# Side-chain swaps in a minibinder against 6-carboxy-5,6,7,8-tetrahydropterin synthase

The binder covered a mostly helical surface of 6-carboxy-5,6,7,8-tetrahydropterin synthase from bacterium HR15. Nonpolar side chains lay among polar and charged ones there, with loops bordering the helices. All structures were computed, and each change in binding reflects how a structure prediction model rated the variant's interface, with nothing measured experimentally.

Target sequence: MVVEEGYMSYRIGKRFTFCASHQLEELPEGHPCRRLHGHTYQVEVVLAADKLDEAGMVVDFHQVKQWIEPLIQSRFDHRHLNDWLPQPTAERIAQVIYESLQAQLPAHIHCVEVRVWESDTSWASYVADAGIIPPKEVNR

Starting binder, 80 residues: HHHHEEEVEEALRELIRRLEEGGGSEETIEEAVDFLEELLDEFGMTNSELFFFAMEQAEPEQFMVFLELMLRLRERRAQQ

This is the structural model for those sequences.
Amino acid sequence: MVVEEGYMSYRIGKRFTFCASHQLEELPEGHPCRRLHGHTYQVEVVLAADKLDEAGMVVDFHQVKQWIEPLIQSRFDHRHLNDWLPQPTAERIAQVIYESLQAQLPAHIHCVEVRVWESDTSWASYVADAGIIPPKEVNR
Amino acid sequence: HHHHEEEVEEALRELIRRLEEGGGSEETIEEAVDFLEELLDEFGMTNSELFFFAMEQAEPEQFMVFLELMLRLRERRAQQ
């Protein structure tokens, strides 16, 4: 009998958009980002699973929406992020969304990355080390 | 059901009170995770349902604490 523990997984991604304001008070005096300002953020979440469901999906994209959209509407969209998130950089936004999604996922699905764009050209992400399952150690 | 919702909300308010009194010690955090797991089991809730109930009850400054608890709970249950 051969039992294969694969390092292969299926991945899906879904994007969301929100507008929020923040100010980065840890920056040097005179830095423009210390002042109140806002961005239209784009968020991409990446989920993975080793196996597909009976419909051939990691999970329905509508379910991904249901896990994320209420969080965005409640805490992020049209909000001043400093009211509840310390030092609300794109990095910390990505981390909070990653952790919020991961906390909700059923055991066989994992969040592997959340990427947050502050603009068309600037992004930060929070990622799981070595994906969901560590690569098999191969001694050669 | 609306009766379960009120019971869960009241339980989460009590959890918040205990966390504030405990000062964030590891022992207090572990007790809080035990409490959340009991809520899941008692009311047959999914992790997502509990997450949103907890998110609605948390004051802004408490949200990150709830998030820590929910991650620990998910990790614990993923190992079962």
């Amino acid at each position: 009998m051969v039992v294969e523990e694969g390092y292969m997984s299926y991945r899906i991604g879904k994007r969301f958009t929100f507008c929020a304001s923040h100010q980065l008070e840890e920056l040097p005096e005179g830095h423009p980002c210390r002042r109140l300002h806002g961005h239209t953020y784009q968020v991409e979440v990446v989920l993975a699973a080793d196996k597909l469901d009976e419909a051939g999906m990691v999970v329905d994209f509508h379910q991904v929406k249901q896990w994320i959209e209420p969080l965005i509407q409640s805490r992020f969209d049209h909000r001043h992020l400093n009211d509840w998130l310390p030092q609300p950089t794109a990095e910390r936004i990505a981390q909070v969304i990653y952790e919020s999604l991961q906390a909700q996922l059923p055991a066989h699905i994992h969040c592997v990355e959340v990427r947050v764009w502050e603009s068309d050209t600037s992004w930060a992400s929070y990622v799981a080390d070595a994906g969901i399952i560590p690569p098999k150690e191969v001694n050669r | 059901h609306h009766h379960h919702e009120e019971e869960v909300e009241e339980a989460l308010r009590e959890l918040i009170r205990r966390l504030e009194e405990g000062g964030g010690s590891e022992e207090t955090i572990e007790e809080a995770v035990d409490f959340l797991e009991e809520l899941l089991d008692e009311f047959g809730m999914t992790n997502s349902e509990l997450f949103f109930f907890a998110m609605e009850q948390a004051e802004p400054e408490q949200f990150m604490v709830f998030l820590e608890l929910m991650l620990r709970l998910r990790e614990r249950r993923a190992q079962q």

The binder made contact mainly through its third and fourth helices. Helix 3 lay against target Pro70, Leu71, Ser74, Ser100 and Gln104, while helix 4 ran from target Arg75 and Trp84 past Val96 and Glu99 to the loop beginning at Leu105. Each design was made from, and compared with, the best one so far, called the reference.

## Helix 3 and the adjoining face of helix 4

The swap F52Q, in helix 3, raised predicted affinity. Binder Phe52 had rested against target Pro70. Glutamine preserved that contact and added hydrogen bonds to target Gln104 and the backbone of Gln66. Its amide probably suited this partly polar patch because it could pair with groups that a phenyl ring could only cover. This design became the reference.

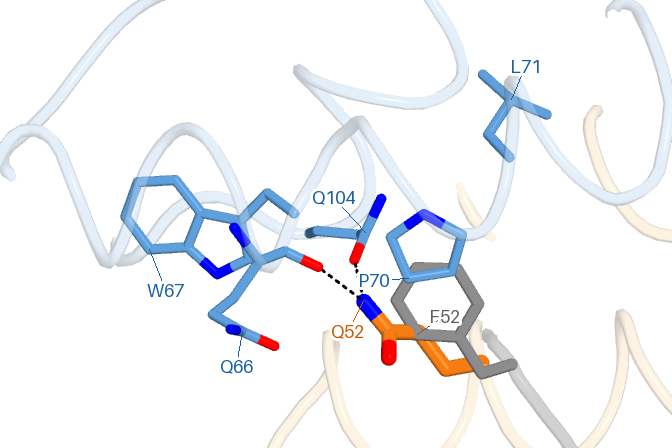
The F52Q swap, with the old side chain in gray, the new one in orange, and target residues including Gln66, Pro70 and Gln104 in blue. These views use one predicted model apiece and draw its polar contacts as dashes; the description keeps to bonds found in a majority of the models.

With L67A, L71Y and E75N in helix 4, computed binding went down sharply. Binder Leu67 had covered target Glu99 and Ser100, whereas alanine only grazed Ser100. Tyrosine at binder position 71 retained target Glu99 and Gln102 but lost Ala103, and binder Asn75 brushed Gln102 from a position that had lacked a steady partner. Binder Glu68 also came close to the like-charged target Glu99. Thinner packing and repulsion may both have contributed, and the swaps were dropped.

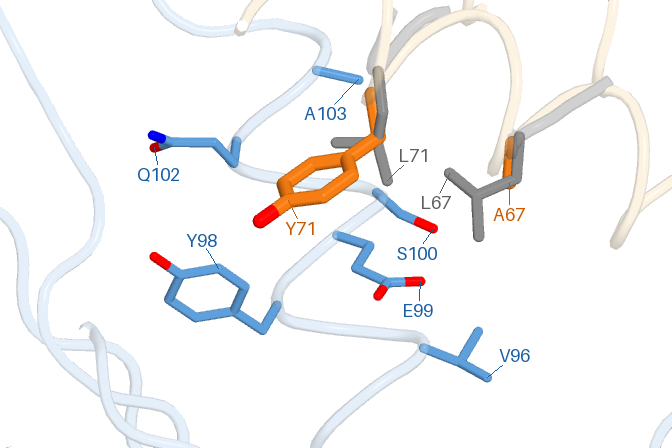
L71Y and L67A beside target Glu99, Ser100, Q102 and Ala103.

The design carrying F51M, M55L and F63W was less likely to bind, by the model. Binder Phe51 had spanned target Ser100 and Gln104, but methionine reached only Gln104. Binder Leu55 traded packing against target Ser74 for Arg75, and binder Trp63 added target Leu71 to its contacts with Arg75 and Trp84. Nearby, binder Asn47 gained a hydrogen bond to the target Ala103 backbone, while binder Gln52 lost its bond to Gln104. The losses around target Ser100 and Gln104 may have outweighed the gains. The reference stood.

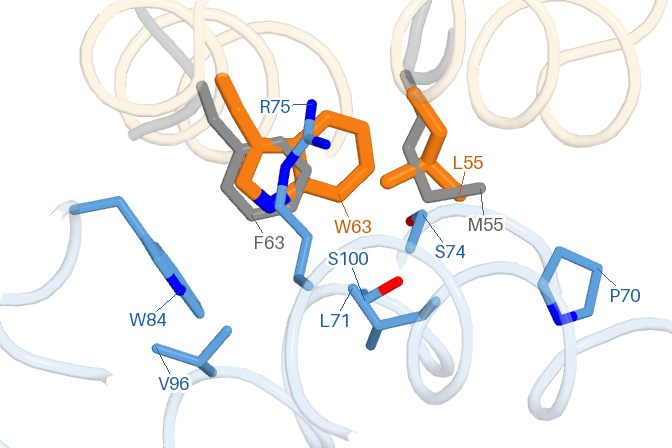
M55L and F63W with target Pro70, Leu71, Arg75 and Trp84.

## Around target Arg75 and Trp84

P60D, at the start of helix 4, left predicted binding about the same. Like the proline, aspartate lay against target Trp84, and it also formed salt bridges with target Arg75 and Arg79. Ion pairs at a protein surface often do little more than repay the cost of displacing water, which may explain the lack of benefit. Proline was retained.

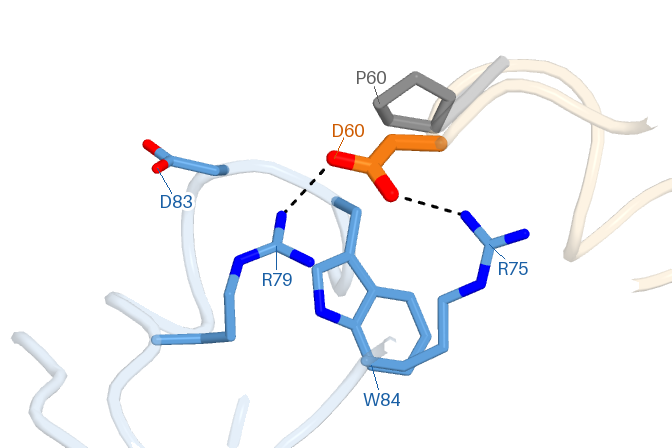
P60D among target Arg75, Arg79, Asp83 and Trp84.

Together, S48A, M55L and M64L were computed to be favorable. Binder Ala48 stayed against target Gln104 but gave up the serine's hydrogen bonds to Trp67 and Gln104. Binder Leu55 again exchanged target Ser74 for Arg75 while holding Pro70 and Leu71, and binder position 64 shifted from target Val96 to Trp84. Leucine is less flexible than methionine and may have filled these sites at a lower entropic cost. No swap could be credited alone, and M55L had also appeared in an unfavorable combination. All three were carried into the new reference.

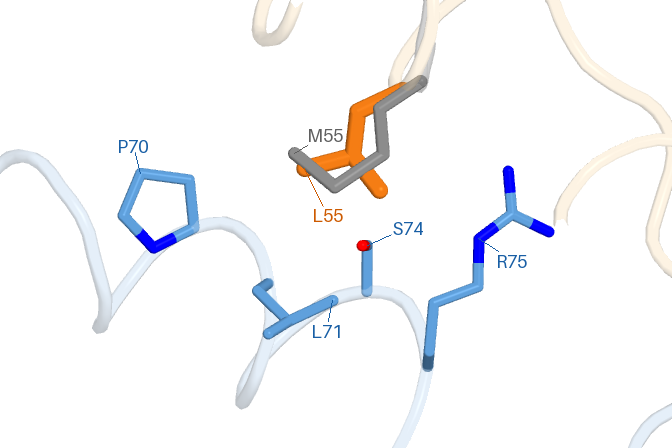
M55L facing target Pro70, Leu71, Ser74 and Arg75.

After L55F, F63H and L71Q, predicted affinity was much lower. Binder Phe55 added a contact with target Ser74. Binder His63 hydrogen-bonded to target Arg75 and Ser100, but lost the phenylalanine's contact with target Leu71. The binder's own Leu71 had lain across target Glu99, Gln102 and Ala103, whereas glutamine scarcely reached Glu99. Binder Gln52 also came away from target Pro70. The new polar bonds apparently could not make up for lost nonpolar packing, and the design was set aside.

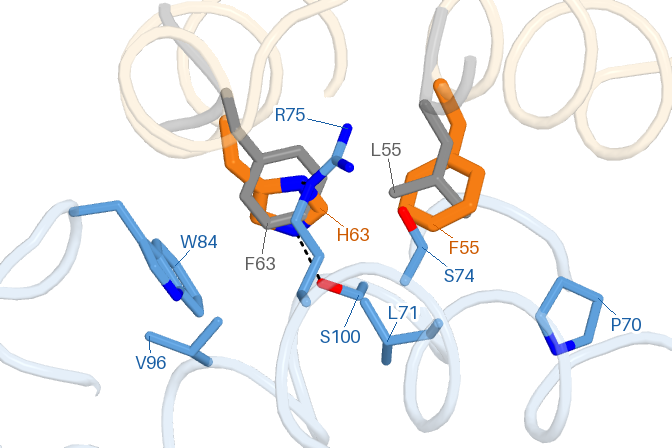
L55F and F63H near target Leu71, Ser74, Arg75, Trp84 and Ser100.

## Along the target helix from Val96 to Gln104

Combining F51H, L71H and R74M made the design far less likely to bind, by the model. It could not be placed reliably on the target, so its contacts were unknown. In the reference, binder Phe51 and Leu71 had covered this target helix, and binder Arg74 had hydrogen-bonded to the backbone of target Gln102, Leu105 and Ile109. Arginine suits the free carbonyls at the end of a helix, and a methionine side chain cannot donate such bonds. That loss was one plausible cause, alongside the more polar histidines. None of the swaps was kept.

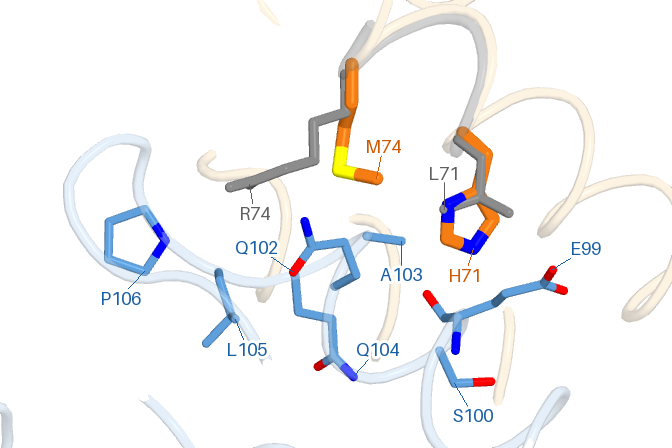
R74M and L71H, with the variant superimposed on the reference pose, near target Glu99, Gln102, Ala103 and Leu105.

A48H, F51Y and L64I gave weaker predicted binding. Compared with alanine, binder His48 added contact with target Trp67 and a hydrogen bond to Gln104, while binder Tyr51 and Ile64 kept their predecessors' partners. Elsewhere, binder Met70 reached target Ala103, but binder Gln52 lost both Pro70 and Gln104, and binder Phe63 lost Trp84. The new side chains may have unsettled their neighbors, so that local gains came at a wider cost. The reference was unchanged.

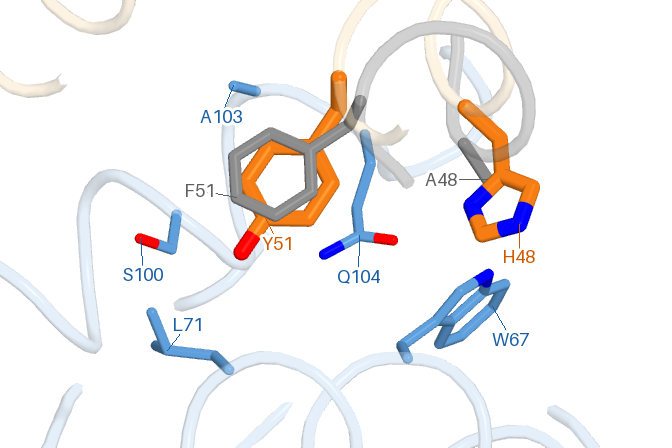
F51Y and A48H alongside target Trp67, Ser100 and Gln104.

With E42R, A54G and L67V, computed binding went up. Binder position 42, in helix 2, had no lasting target contact before or after, and Gly54, in helix 3, gained only a faint one with target Arg75. Binder Val67 held target Glu99 but gave up Ser100, while binder Leu64 now reached target Val96. Smaller side chains may have let the helices settle differently, although the contacts did not clearly explain the gain. This design became the reference, with all three swaps.

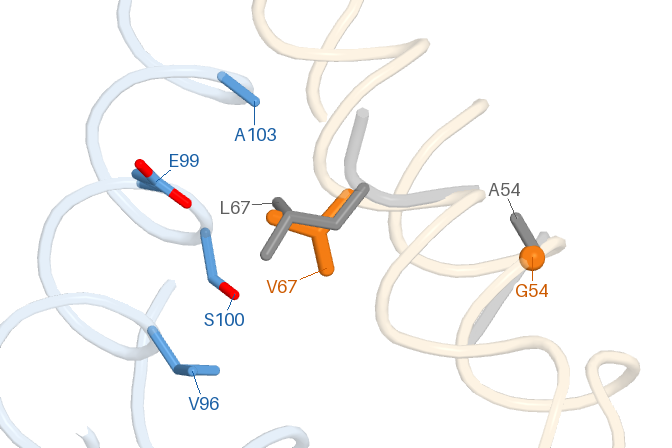
L67V and A54G, shown with target Val96, Glu99, Ser100 and Ala103.

## Across the nonpolar face of the binder

A58V, F63L and L71E were computed to be strongly unfavorable. No dependable binding arrangement emerged. Previously, binder Ala58, in the loop between helices 3 and 4, had bonded through its backbone to target Arg75, and binder Phe63 had sat among target Leu71, Arg75 and Trp84. Leucine offered less surface at that site, and glutamate at binder position 71 would have put a negative charge beside target Glu99. Either could have mattered, and the swaps were discarded.

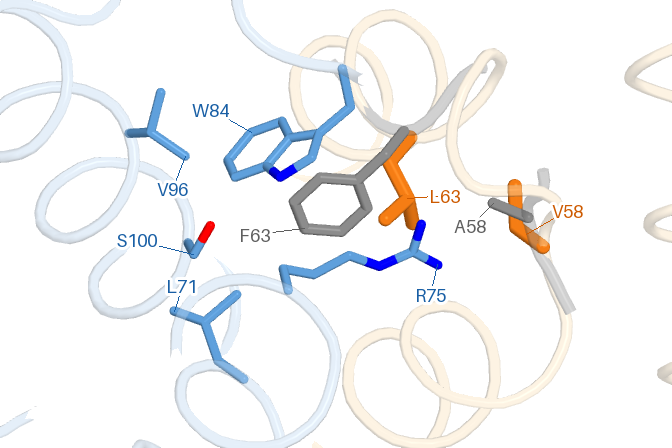
F63L and A58V, with the variant overlaid on the reference pose, beside target Leu71, Arg75 and Trp84.

The swaps A48E, F51Y and R74L lowered predicted affinity greatly, and the binder's placement was again uncertain. Leucine could not have reproduced the hydrogen bonds from binder Arg74 to the target backbone. Glutamate and tyrosine would also have added bulk and polarity where binder Ala48 and Phe51 had met target Gln104. These effects could not be separated, and the reference was retained.

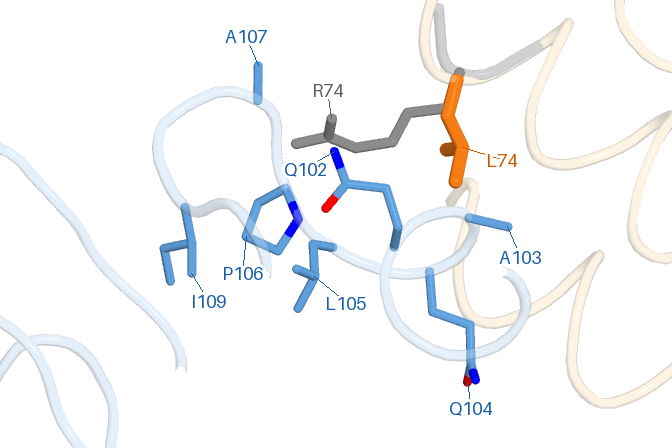
R74L, with the variant placed in the reference pose, next to target Gln102, Leu105, Pro106 and Ile109.

For F51Y, L55I and L71G, predicted binding was far weaker. Binder Tyr51 gained a hydrogen bond to target Ser100. However, binder Leu55 had nestled among target Pro70, Leu71, Ser74 and Arg75, and isoleucine packed only against Pro70, though the backbone bond to Arg75 survived. Binder Gly71 lost target Glu99 and Gln102 and merely skimmed Ala103. Reduced packing on both helices was the likely cost, perhaps compounded by glycine's low helix propensity. The design was not carried forward.

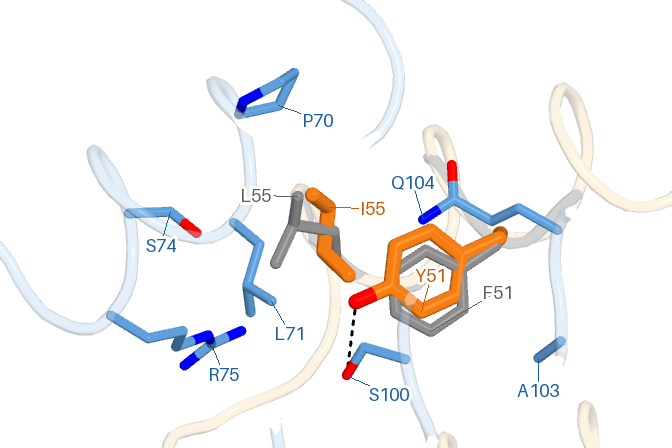
L55I and F51Y with target Pro70, Leu71, Arg75, Ser100 and Gln104.

Computed binding went down with L55Y, F63W and V67I. Binder Tyr55 kept target Pro70 and the backbone bond to Arg75, but lost the rest of the leucine's packing. Binder Trp63 and Ile67 had the same partners as before, while binder Gln52 parted from target Pro70 and binder Leu64 from target Val96. The larger side chains may have held the surfaces apart. The reference stayed in place.

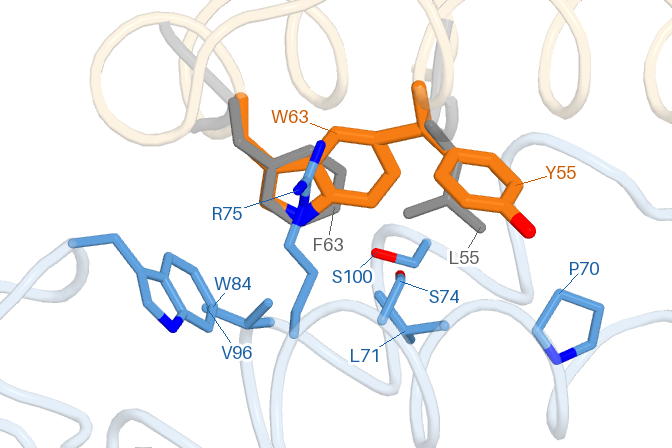
L55Y and F63W opposite target Pro70, Leu71, Arg75 and Trp84.

## The binder's N terminus and the interface margins

H3P left predicted affinity essentially unchanged. Neither histidine nor proline made steady contact with the target from this position in the binder's N-terminal loop, which was consistent with a neutral result. The swap was not adopted.

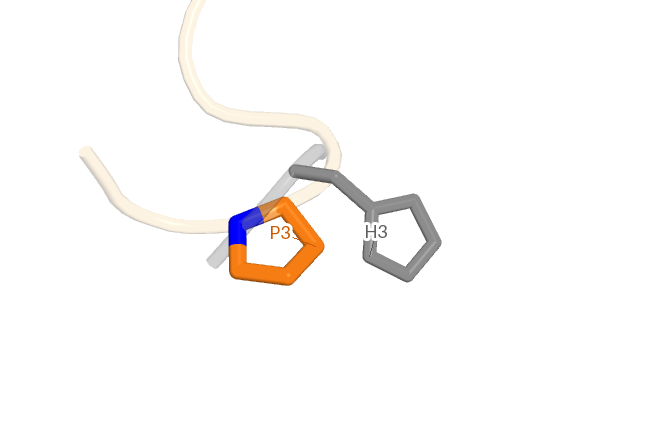
H3P in the binder, with no target residue near enough to be drawn.

The single swap P60F made the design much less likely to bind, by the model. Binder Pro60 had only lightly touched target Arg75, Asp83 and Trp84, and the variant had no reliable bound position. Because aspartate had been tolerated here in an earlier reference, the bulk of the ring was a more likely cause than the loss of proline itself. Proline again remained.

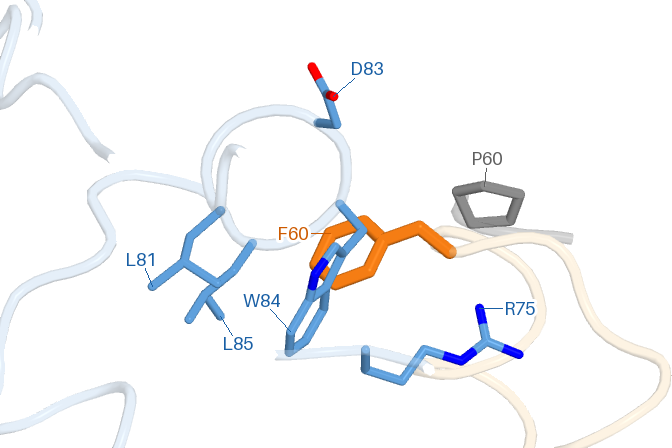
P60F, with the variant superimposed on the reference pose, near target Arg75, Asp83 and Trp84.

With Q52Y, A58E and R74I, computed binding fell steeply, and the binder adopted a different pose. Binder Tyr52 met target Asp83 in place of Pro70 and Gln104, and the backbone bond from binder position 58 moved from target Arg75 to His78. Binder Ile74 made none of the arginine's hydrogen bonds and only brushed target Leu36. Removing polar anchors from both helices may have released the binder from its original position. These swaps were rejected.

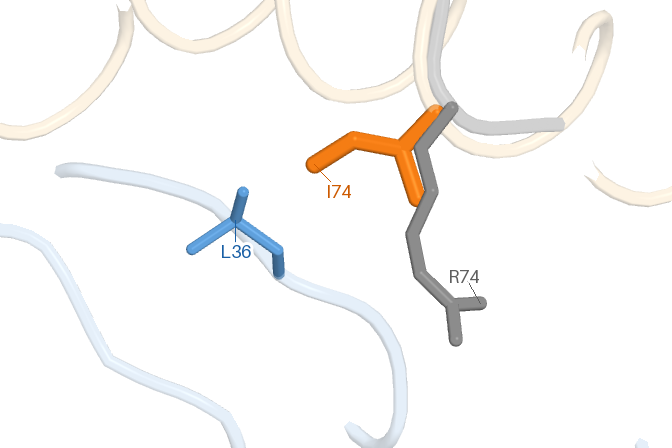
R74I near target Leu36, with the reference binder overlaid on the new pose.

## The interface as a whole

The best design carried E42R, S48A, F52Q, A54G, M55L, M64L and L67V, and its predicted binding was far stronger than that of the starting binder. Its interface was modelled with confidence.

Final sequence: HHHHEEEVEEALRELIRRLEEGGGSEETIEEAVDFLEELLDRFGMTNAELFQFGLEQAEPEQFLVFVELMLRLRERRAQQ

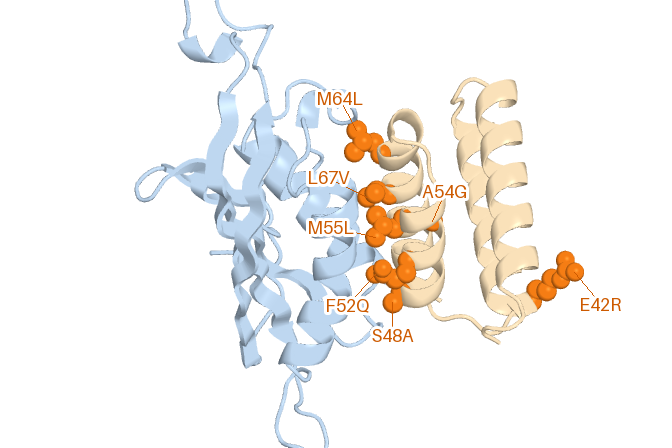
The final complex, with the target in pale blue, the binder in pale orange and the side chains that differ from the start as orange spheres.

The predictions favored a closely fitted nonpolar face flanked by polar anchors. Glutamine at binder position 52, against target Pro70 and hydrogen-bonded to Gln104, was the only gain traced to a single swap. Binder Arg74 bonded to the backbone of target Gln102, Leu105, Pro106 and Ile109, and binder Leu71 covered Glu99 and Gln102. Every design that replaced either of these two binder residues had much lower predicted affinity, although always in company with other swaps.

Between the anchors, the model preferred phenylalanine at binder position 51, over target Ser100 and Gln104, and at position 63, among target Leu71, Arg75 and Trp84. Aliphatic side chains completed the face: binder Ala48 by target Gln104, Leu55 by Pro70 and Arg75, Leu64 by Trp84, Leu85 and Val96, and Val67 by Glu99. The predictions argued against phenylalanine at binder position 60 and, on the evidence of combined swaps, against aromatic or beta-branched residues at position 55 and the replacements tried at 51 and 63. They did not favor extra hydrogen bonds gained at the expense of existing packing.